Designing a minibinder for a DUF2577 domain-containing protein

The target is a DUF2577 domain-containing protein from the Terrabacteria group.

Target sequence: MLKCIIKIETLPSTSPKVGEVISVAPLKVKWGEQIVITADKLVLPKLFTSGYKIPNRYQDTEGLMIDEYLEWKVDLRLGDRLILVPDEYLKIWYVFDVI

Starting binder: GLEIRENRITVRIVADPRQLRRLQFAIFRLFRNPDAPVPPDSDDIEELRRALREARKRAGRLGRAVVRVSGDTLTMTIPLQ

Structure prediction before any mutation:
């Protein structure tokens, strides 16, 4: 009688998880029931910090170069849900978006 | 809501965050060209279009348009010189 042995390897999780903003100033994010992530361990995209600047450069009908830009920023609030990805050692959390 | 003042034009849109993200592409297109075709049937889109047309009419160029999103509120501010 042959016994089939299935080997299951558990990899460290880098899957996205949802955190909740529980403080804004200073920024604190709750991840699961027991982890509170402080601001020094969060990596925020520019959208939530300095904002994005989207340039628009074009030539008008008279040939003059026009240089405009759009600045876009999202302010985080208490209770916002964040998509987070931790690093391998659970020392840094990358913030990808707000839900 | 659209507000036009001597030194700025402000548009305030209230919608859920997913709808506000969908507006990003529309705002970028209208910022580049207020007459650009974007999906119709939204009062918010027409307010944005009208604001950008008026800003260009009054100032000749937009300079810096600033969009801030906080929760369910998007605010676009366009300074007039």
């Amino acid at each position: 009688m042959l016994k089939c042995i299935i080997k299951i390897e558990t990899l460290p999780s880098t899957s996205p998880k949802v955190g909740e903003v529980i403080s804004v100033a200073p920024l604190k994010v709750k991840w699961g029931e027991q982890i509170v992530i402080t601001a020094d361990k969060l990596v925020l995209p520019k959208l939530f910090t300095s904002g994005y600047k989207i340039p628009n450069r074009y030539q008008d009908t008279e040939g003059l170069m026009i240089d405009e830009y759009l600045e876009w920023k999202v302010d985080l609030r208490l209770g916002d849900r964040l998509i987070l990805v931790p690093d391998e050692y659970l020392k840094i959390w990358y913030v990808f978006d707000v839900i | 809501g659209l507000e036009i003042r001597e030194n700025r034009i402000t548009v305030r849109i209230v919608a859920d965050p997913r709808q506000l993200r969908r507006l990003q592409f529309a705002i970028f297109r209208l910022f580049r060209n207020p007459d650009a075709p974007v999906p119709p049937d939204s009062d918010d889109i027409e307010e944005l279009r009208r604001a950008l047309r008026e800003a260009r009419k009054r100032a000749g160029r937009l300079g810096r348009a600033v969009v801030r999103v906080s929760g369910d509120t998007l605010t676009m501010t366009i300074p007039l010189q």

All structures and binding outcomes here are predictions from modeled interfaces, not measurements.

What would you expect F28->I in the binder to do to the strength of binding, if anything?

Prediction: Probably strengthen it. Position 28, in the binder's first helix, rests against target I54 with either side chain. With isoleucine there, binder R32 also gains a hydrogen bond to the backbone of target P55. The smaller, branched residue may let the helix settle more comfortably. This variant becomes the incumbent, the design on which the next replacements are made.

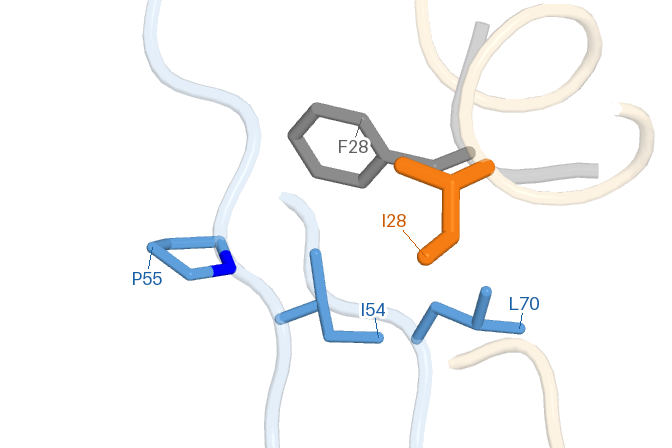
F28->I beside target I54, P55 and L70, with the old side chain in gray, the new one in orange and target residues in blue. The close-ups each come from a single predicted structure, whose polar contacts are dashed; a bond that most other predictions lack is treated as absent in the text.

Would the F25->S + V66->T + S70->E variant be a stronger or a weaker candidate for binding?

Prediction: Much weaker, it seems. The model finds no reliable placement for it. In the incumbent, binder F25 has no consistent target contact, while on strand 3 V66 lies against target E71 and S70 grazes target D75 and R77. Making two hydrophobic positions polar could unsettle the binder's fold, but the three effects cannot be separated.

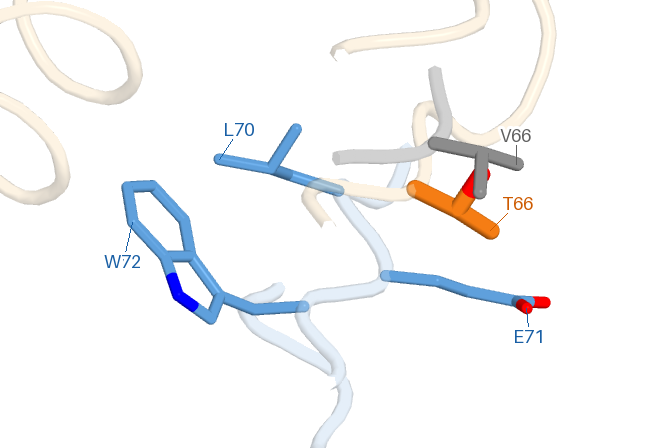
V66->T near target L70, E71 and W72, with the variant overlaid on the earlier pose.

How does L62->N + R64->K + V69->M change affinity for the target?

Prediction: Probably lowers it sharply, and the binding geometry becomes uncertain. In the incumbent, loop residue L62 leans on target E68 and hydrogen-bonds to it through the backbone. Binder R64 forms a salt bridge with target E71, and V69 touches target W72 and V74. All three lie along the stretch that pairs with the target's strand, so any could be responsible.

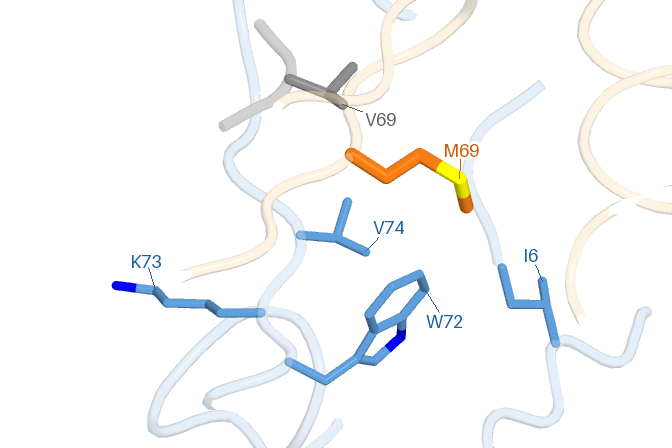
V69->M with target I6, W72, K73 and V74.

What binding outcome do you expect from V67->I + V69->E, relative to the incumbent?

Prediction: Likely improved. Both strand 3 positions keep their backbone hydrogen bonds, 67 with target E71 and K73, and 69 with target K73 and D75. The larger I67 reaches target L70 as well as W72. Binder E69 still touches target V74 and now hydrogen-bonds to W72, whose ring NH is a natural partner for a carboxylate. Elsewhere, binder I28 gains contact with target W72, and R21 nestles against target D97. Either replacement may contribute, and both are carried forward.

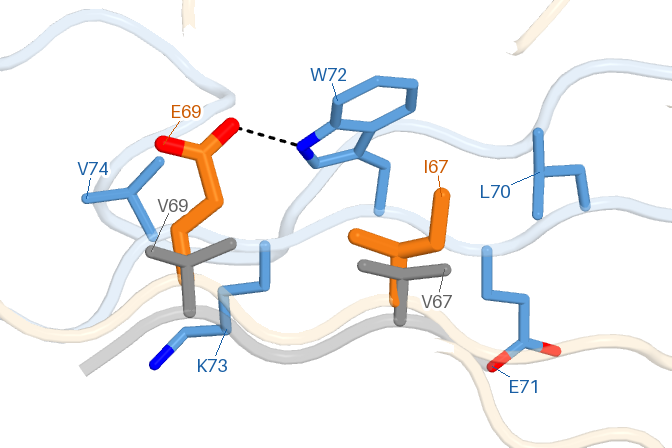
V67->I + V69->E alongside target L70 through V74.

What would E69->L alone do to the strength of binding?

Prediction: Probably weaken it greatly, with no dependable pose remaining. Leucine could in principle cover target V74, but its side chain cannot accept a hydrogen bond from target W72. This suggests that the glutamate matters, although the earlier valine managed without that bond, so leucine's shape may also fit poorly.

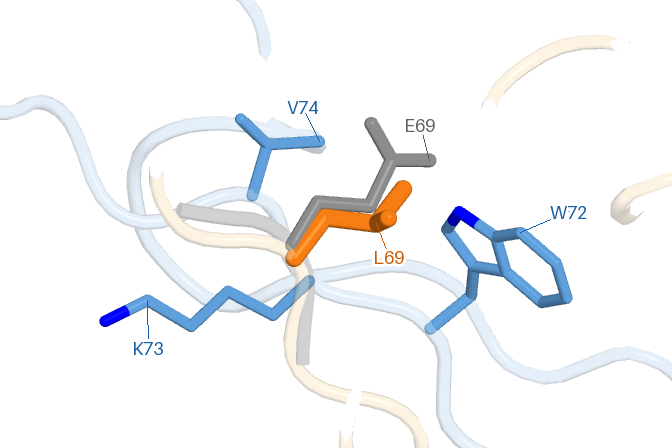
E69->L next to target W72, K73 and V74.

Would F31->A + L62->S make a stronger or a weaker candidate?

Prediction: Far weaker, it seems, and the model cannot settle on a complex. Binder F31, in helix 1, spreads across target N56, E68, Y69 and L70, and L62 adjoins target E68. Alanine and serine are too small to cover the same surface. Lost packing is a plausible cause, though neither replacement is tested alone.

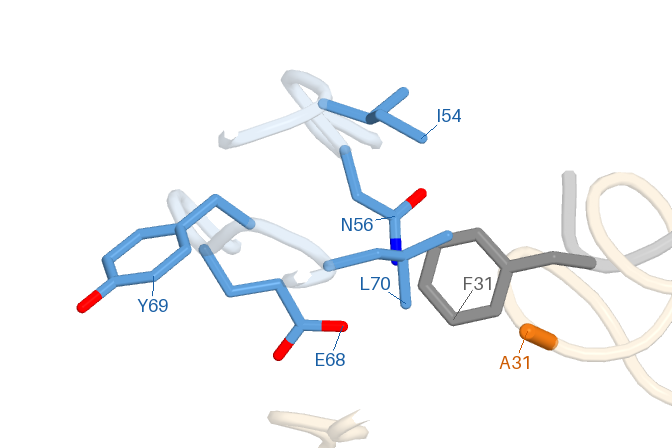
F31->A amid target I54, N56, E68, Y69 and L70.

How does R21->S + S70->N change affinity?

Prediction: Probably lowers it substantially. Binder R21, in helix 1, has a salt bridge with target D97, whereas serine makes no lasting contact. Binder P17 also comes away from target I99. Asparagine at 70 does make firmer contact with target R77, but this apparently cannot offset the loosening at the start of the helix.

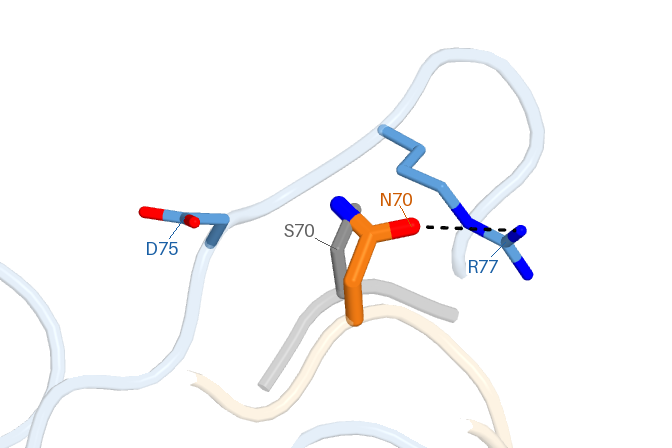
S70->N near target D75 and R77.

Against the incumbent, what do you expect of R56->Y?

Prediction: Binding is likely much impaired. Binder R56, in helix 2, pairs its positive charge with target E68. The neutral tyrosine loses that salt bridge and only brushes target N56. Binder F31 also loses contact with target E68 and Y69, and R32 no longer rests on target N56. The salt bridge therefore seems to help hold the neighboring helix in place.

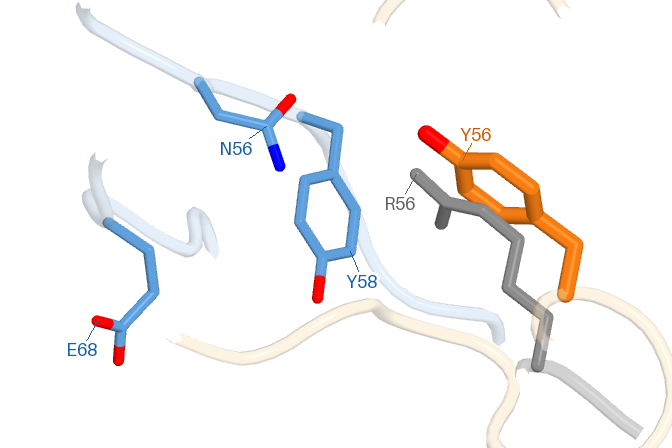
R56->Y with target N56, Y58 and E68.

What, if anything, would Q24->K + R64->T do to binding strength?

Prediction: Probably weaken it. In helix 1, lysine lies against target W72 as glutamine did. On strand 3, threonine touches target Y69 and E71 but gives up the salt bridge to E71. Further off, binder R21 loses target D97 and P17 loses target I99. A displaced helix may be the cost, but which replacement causes it is unresolved.

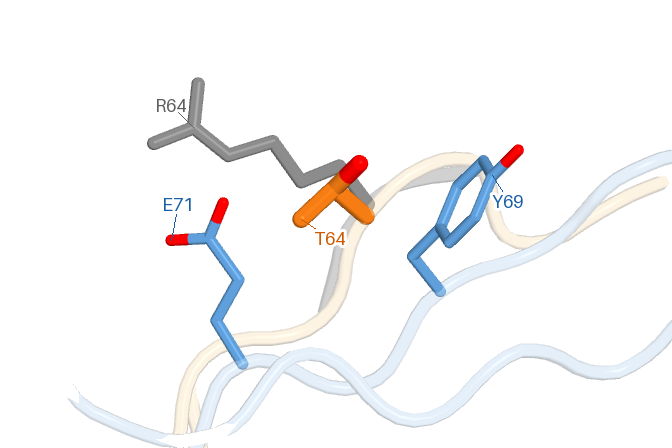
R64->T beside target Y69 and E71.

Is F31->L + R64->Q + E69->M a stronger or a weaker candidate?

Prediction: Much weaker, it seems, with no trustworthy bound arrangement. The replacements remove the aromatic ring that spans target N56 and E68 through L70, the charge that pairs with target E71, and the carboxylate that bonds to target W72. With three features gone together, the drop cannot be assigned to one.

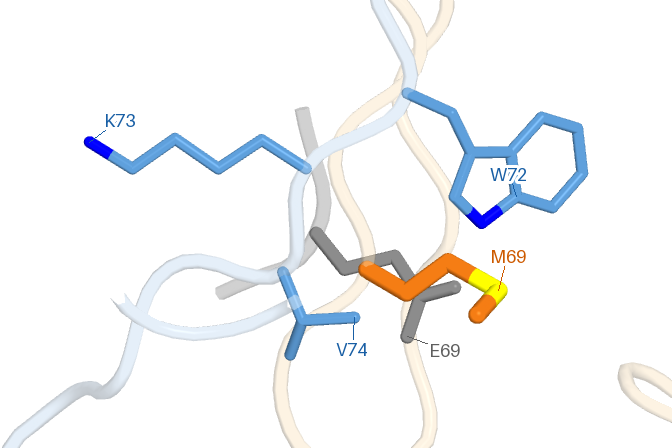
E69->M near target W72, K73 and V74.

How does P17->E + E69->R change affinity?

Prediction: Probably lowers it a great deal, and the model is unsure where the binder sits. Binder P17, in helix 1, touches target I99, and glutamate would bring a negative charge to a hydrophobic spot near target D97. Arginine at 69 reverses the charge and cannot accept the hydrogen bond from target W72. Either mismatch could matter.

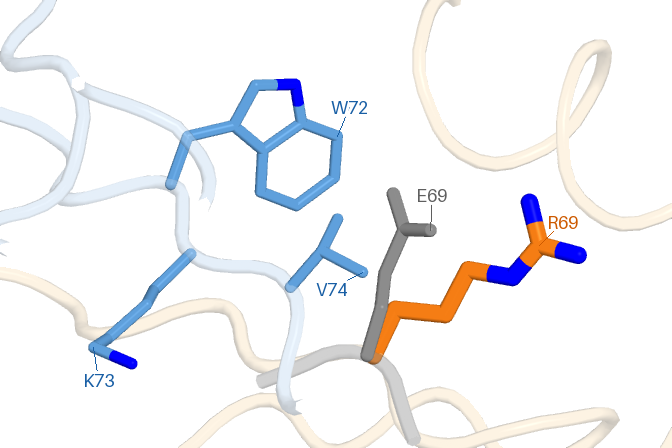
E69->R with target W72, K73 and V74.

What is the expected outcome of P17->W + R64->V + S70->T, relative to the incumbent?

Prediction: Likely improved. Where proline reached only target I99, tryptophan covers target I83, D97 and I99. Binder V64 trades the salt bridge with target E71 for packing against Y69 and E71, so that charge pair is dispensable here. Binder T70 rests on target R77, which serine only skimmed. The broader hydrophobic contact may help, as may the liking of valine and threonine for strands. All three enter the new incumbent, with their separate shares unknown.

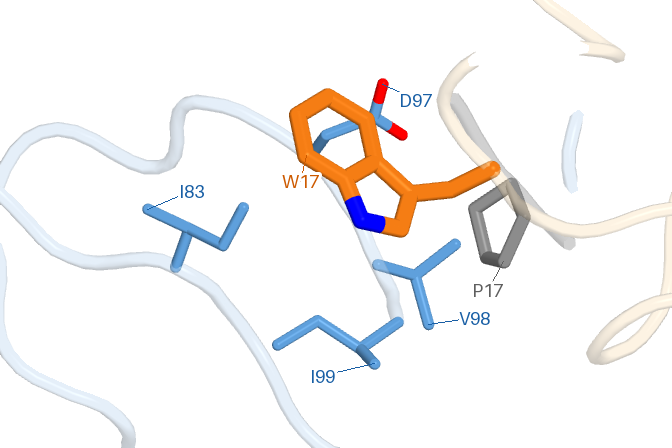
P17->W near target I83, D97, V98 and I99, with the old binder overlaid on the new pose.

What would restoring the phenylalanine, I28->F, do to binding strength?

Prediction: Probably weaken it. The ring touches target I54, L70 and W72, while isoleucine in this incumbent touches only I54, so the contacts do not explain the result. Still, both direct comparisons favor isoleucine, which suggests that fit matters more here than reach.

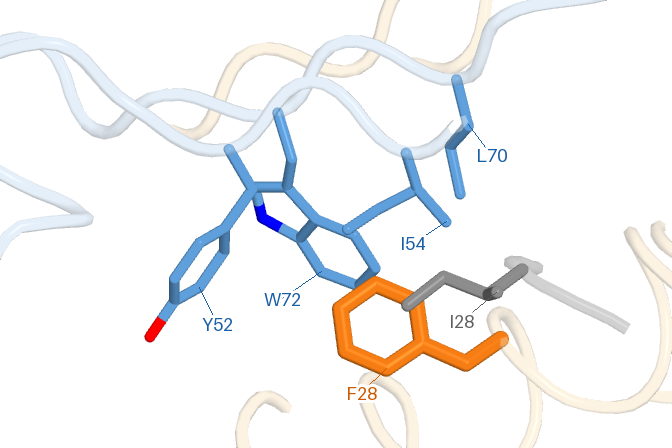
I28->F among target Y52, I54, L70 and W72.

Would R32->K + I67->Y give a stronger or a weaker candidate?

Prediction: Far weaker, it seems. Binder K32, in helix 1, stays against target N56 and makes a backbone hydrogen bond with it, but lacks arginine's bond to target P55. Binder Y67 keeps the strand pairing and the contacts with target L70 and W72. Binder E69 gains packing on W72, while R61 loses target E68. The missing P55 bond or crowding by the tyrosine could be responsible.

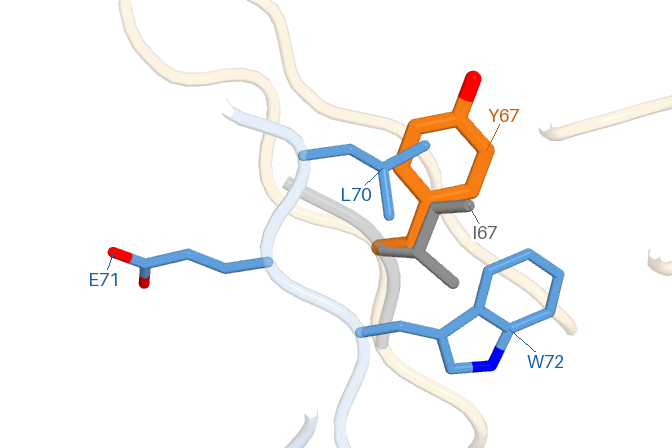
I67->Y beside target L70, E71 and W72.

How does R61->E + V64->K + E69->V change affinity?

Prediction: Probably lowers it steeply. Loop residue 61 still touches target I66 and E68, but now sets a negative charge beside that glutamate. Binder K64 restores a salt bridge to target E71. Binder V69 keeps its backbone bonds and its contact with target V74 but loses the hydrogen bond to W72, and W17 slips off target I83. These liabilities seem to outweigh the regained charge pair.

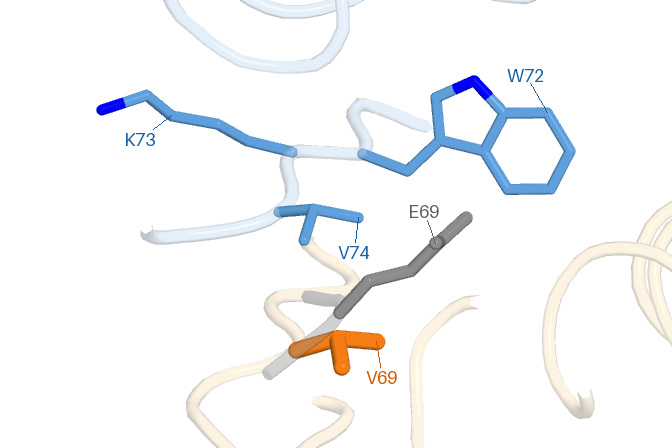
E69->V next to target W72, K73 and V74.

Relative to the incumbent, what outcome do you expect from R32->M?

Prediction: Binding is likely severely impaired. Methionine lies against target N56 and makes a backbone hydrogen bond with it, but the bond to target P55 disappears and the binder shifts position. Lysine lost the same bond, which suggests that arginine's long side chain, tipped with several hydrogen-bond donors, helps anchor this end of the helix.

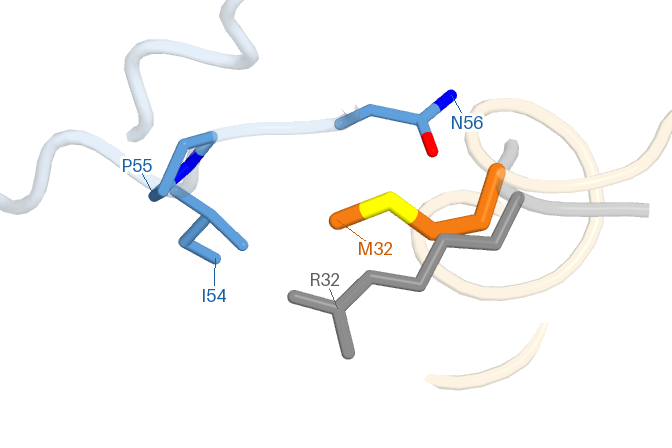
R32->M with target I54, P55 and N56.

What would A65->V + I67->K + E69->D do to the strength of binding?

Prediction: Probably weaken it greatly, leaving no convincing pose. All three sit on the paired strand, where binder A65 makes backbone bonds with target Y69 and E71. Valine adds bulk there, lysine brings charge to target L70 and W72, and aspartate may be too short to reach W72. Any of these could disturb the pairing.

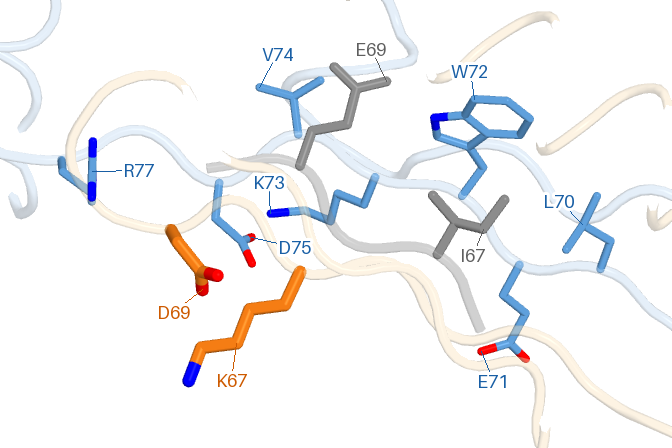
I67->K + E69->D near target L70 through D75 and R77, with the variant overlaid on the earlier pose.

The best design overall is the incumbent established by P17->W + R64->V + S70->T, which also carries F28->I + V67->I + V69->E. It is predicted to bind far better than the starting design, with a confidently modeled interface.

Final binder: GLEIRENRITVRIVADWRQLRRLQFAIIRLFRNPDAPVPPDSDDIEELRRALREARKRAGRLGVAVIRETGDTLTMTIPLQ

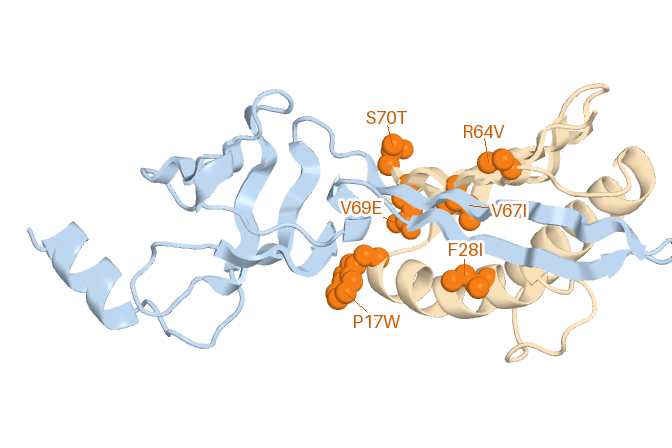
The final complex, with the target in pale blue, the binder in pale orange and side chains that differ from the start as orange spheres.

What, then, does this target want? The predictions favor a binder whose residues 63 to 69 pair backbone to backbone with target Y69 through D75. Along that strand they favor isoleucine at 67 against target L70 and W72, and glutamate at 69 to hydrogen-bond with W72. Valine at 64 and threonine at 70 suit target Y69 and R77, respectively, though their support comes from a combined variant.

On helix 1, the predictions favor a large aromatic at 17 over target I83 and I99, isoleucine at 28 against target I54, and the retained phenylalanine at 31 across target N56 and E68 through L70. Three binder arginines appear to secure the arrangement: R21 with target D97, R32 with the backbone of target P55, and R56 with target E68.

The clearest replacements to avoid, each predicted to weaken binding on its own, are phenylalanine at 28, methionine at 32, tyrosine at 56 and leucine at 69. Combined variants also caution against shrinking binder F31 or L62, or putting tyrosine or lysine at 67. Extra contacts alone are a poor guide, since they can accompany a weaker predicted complex.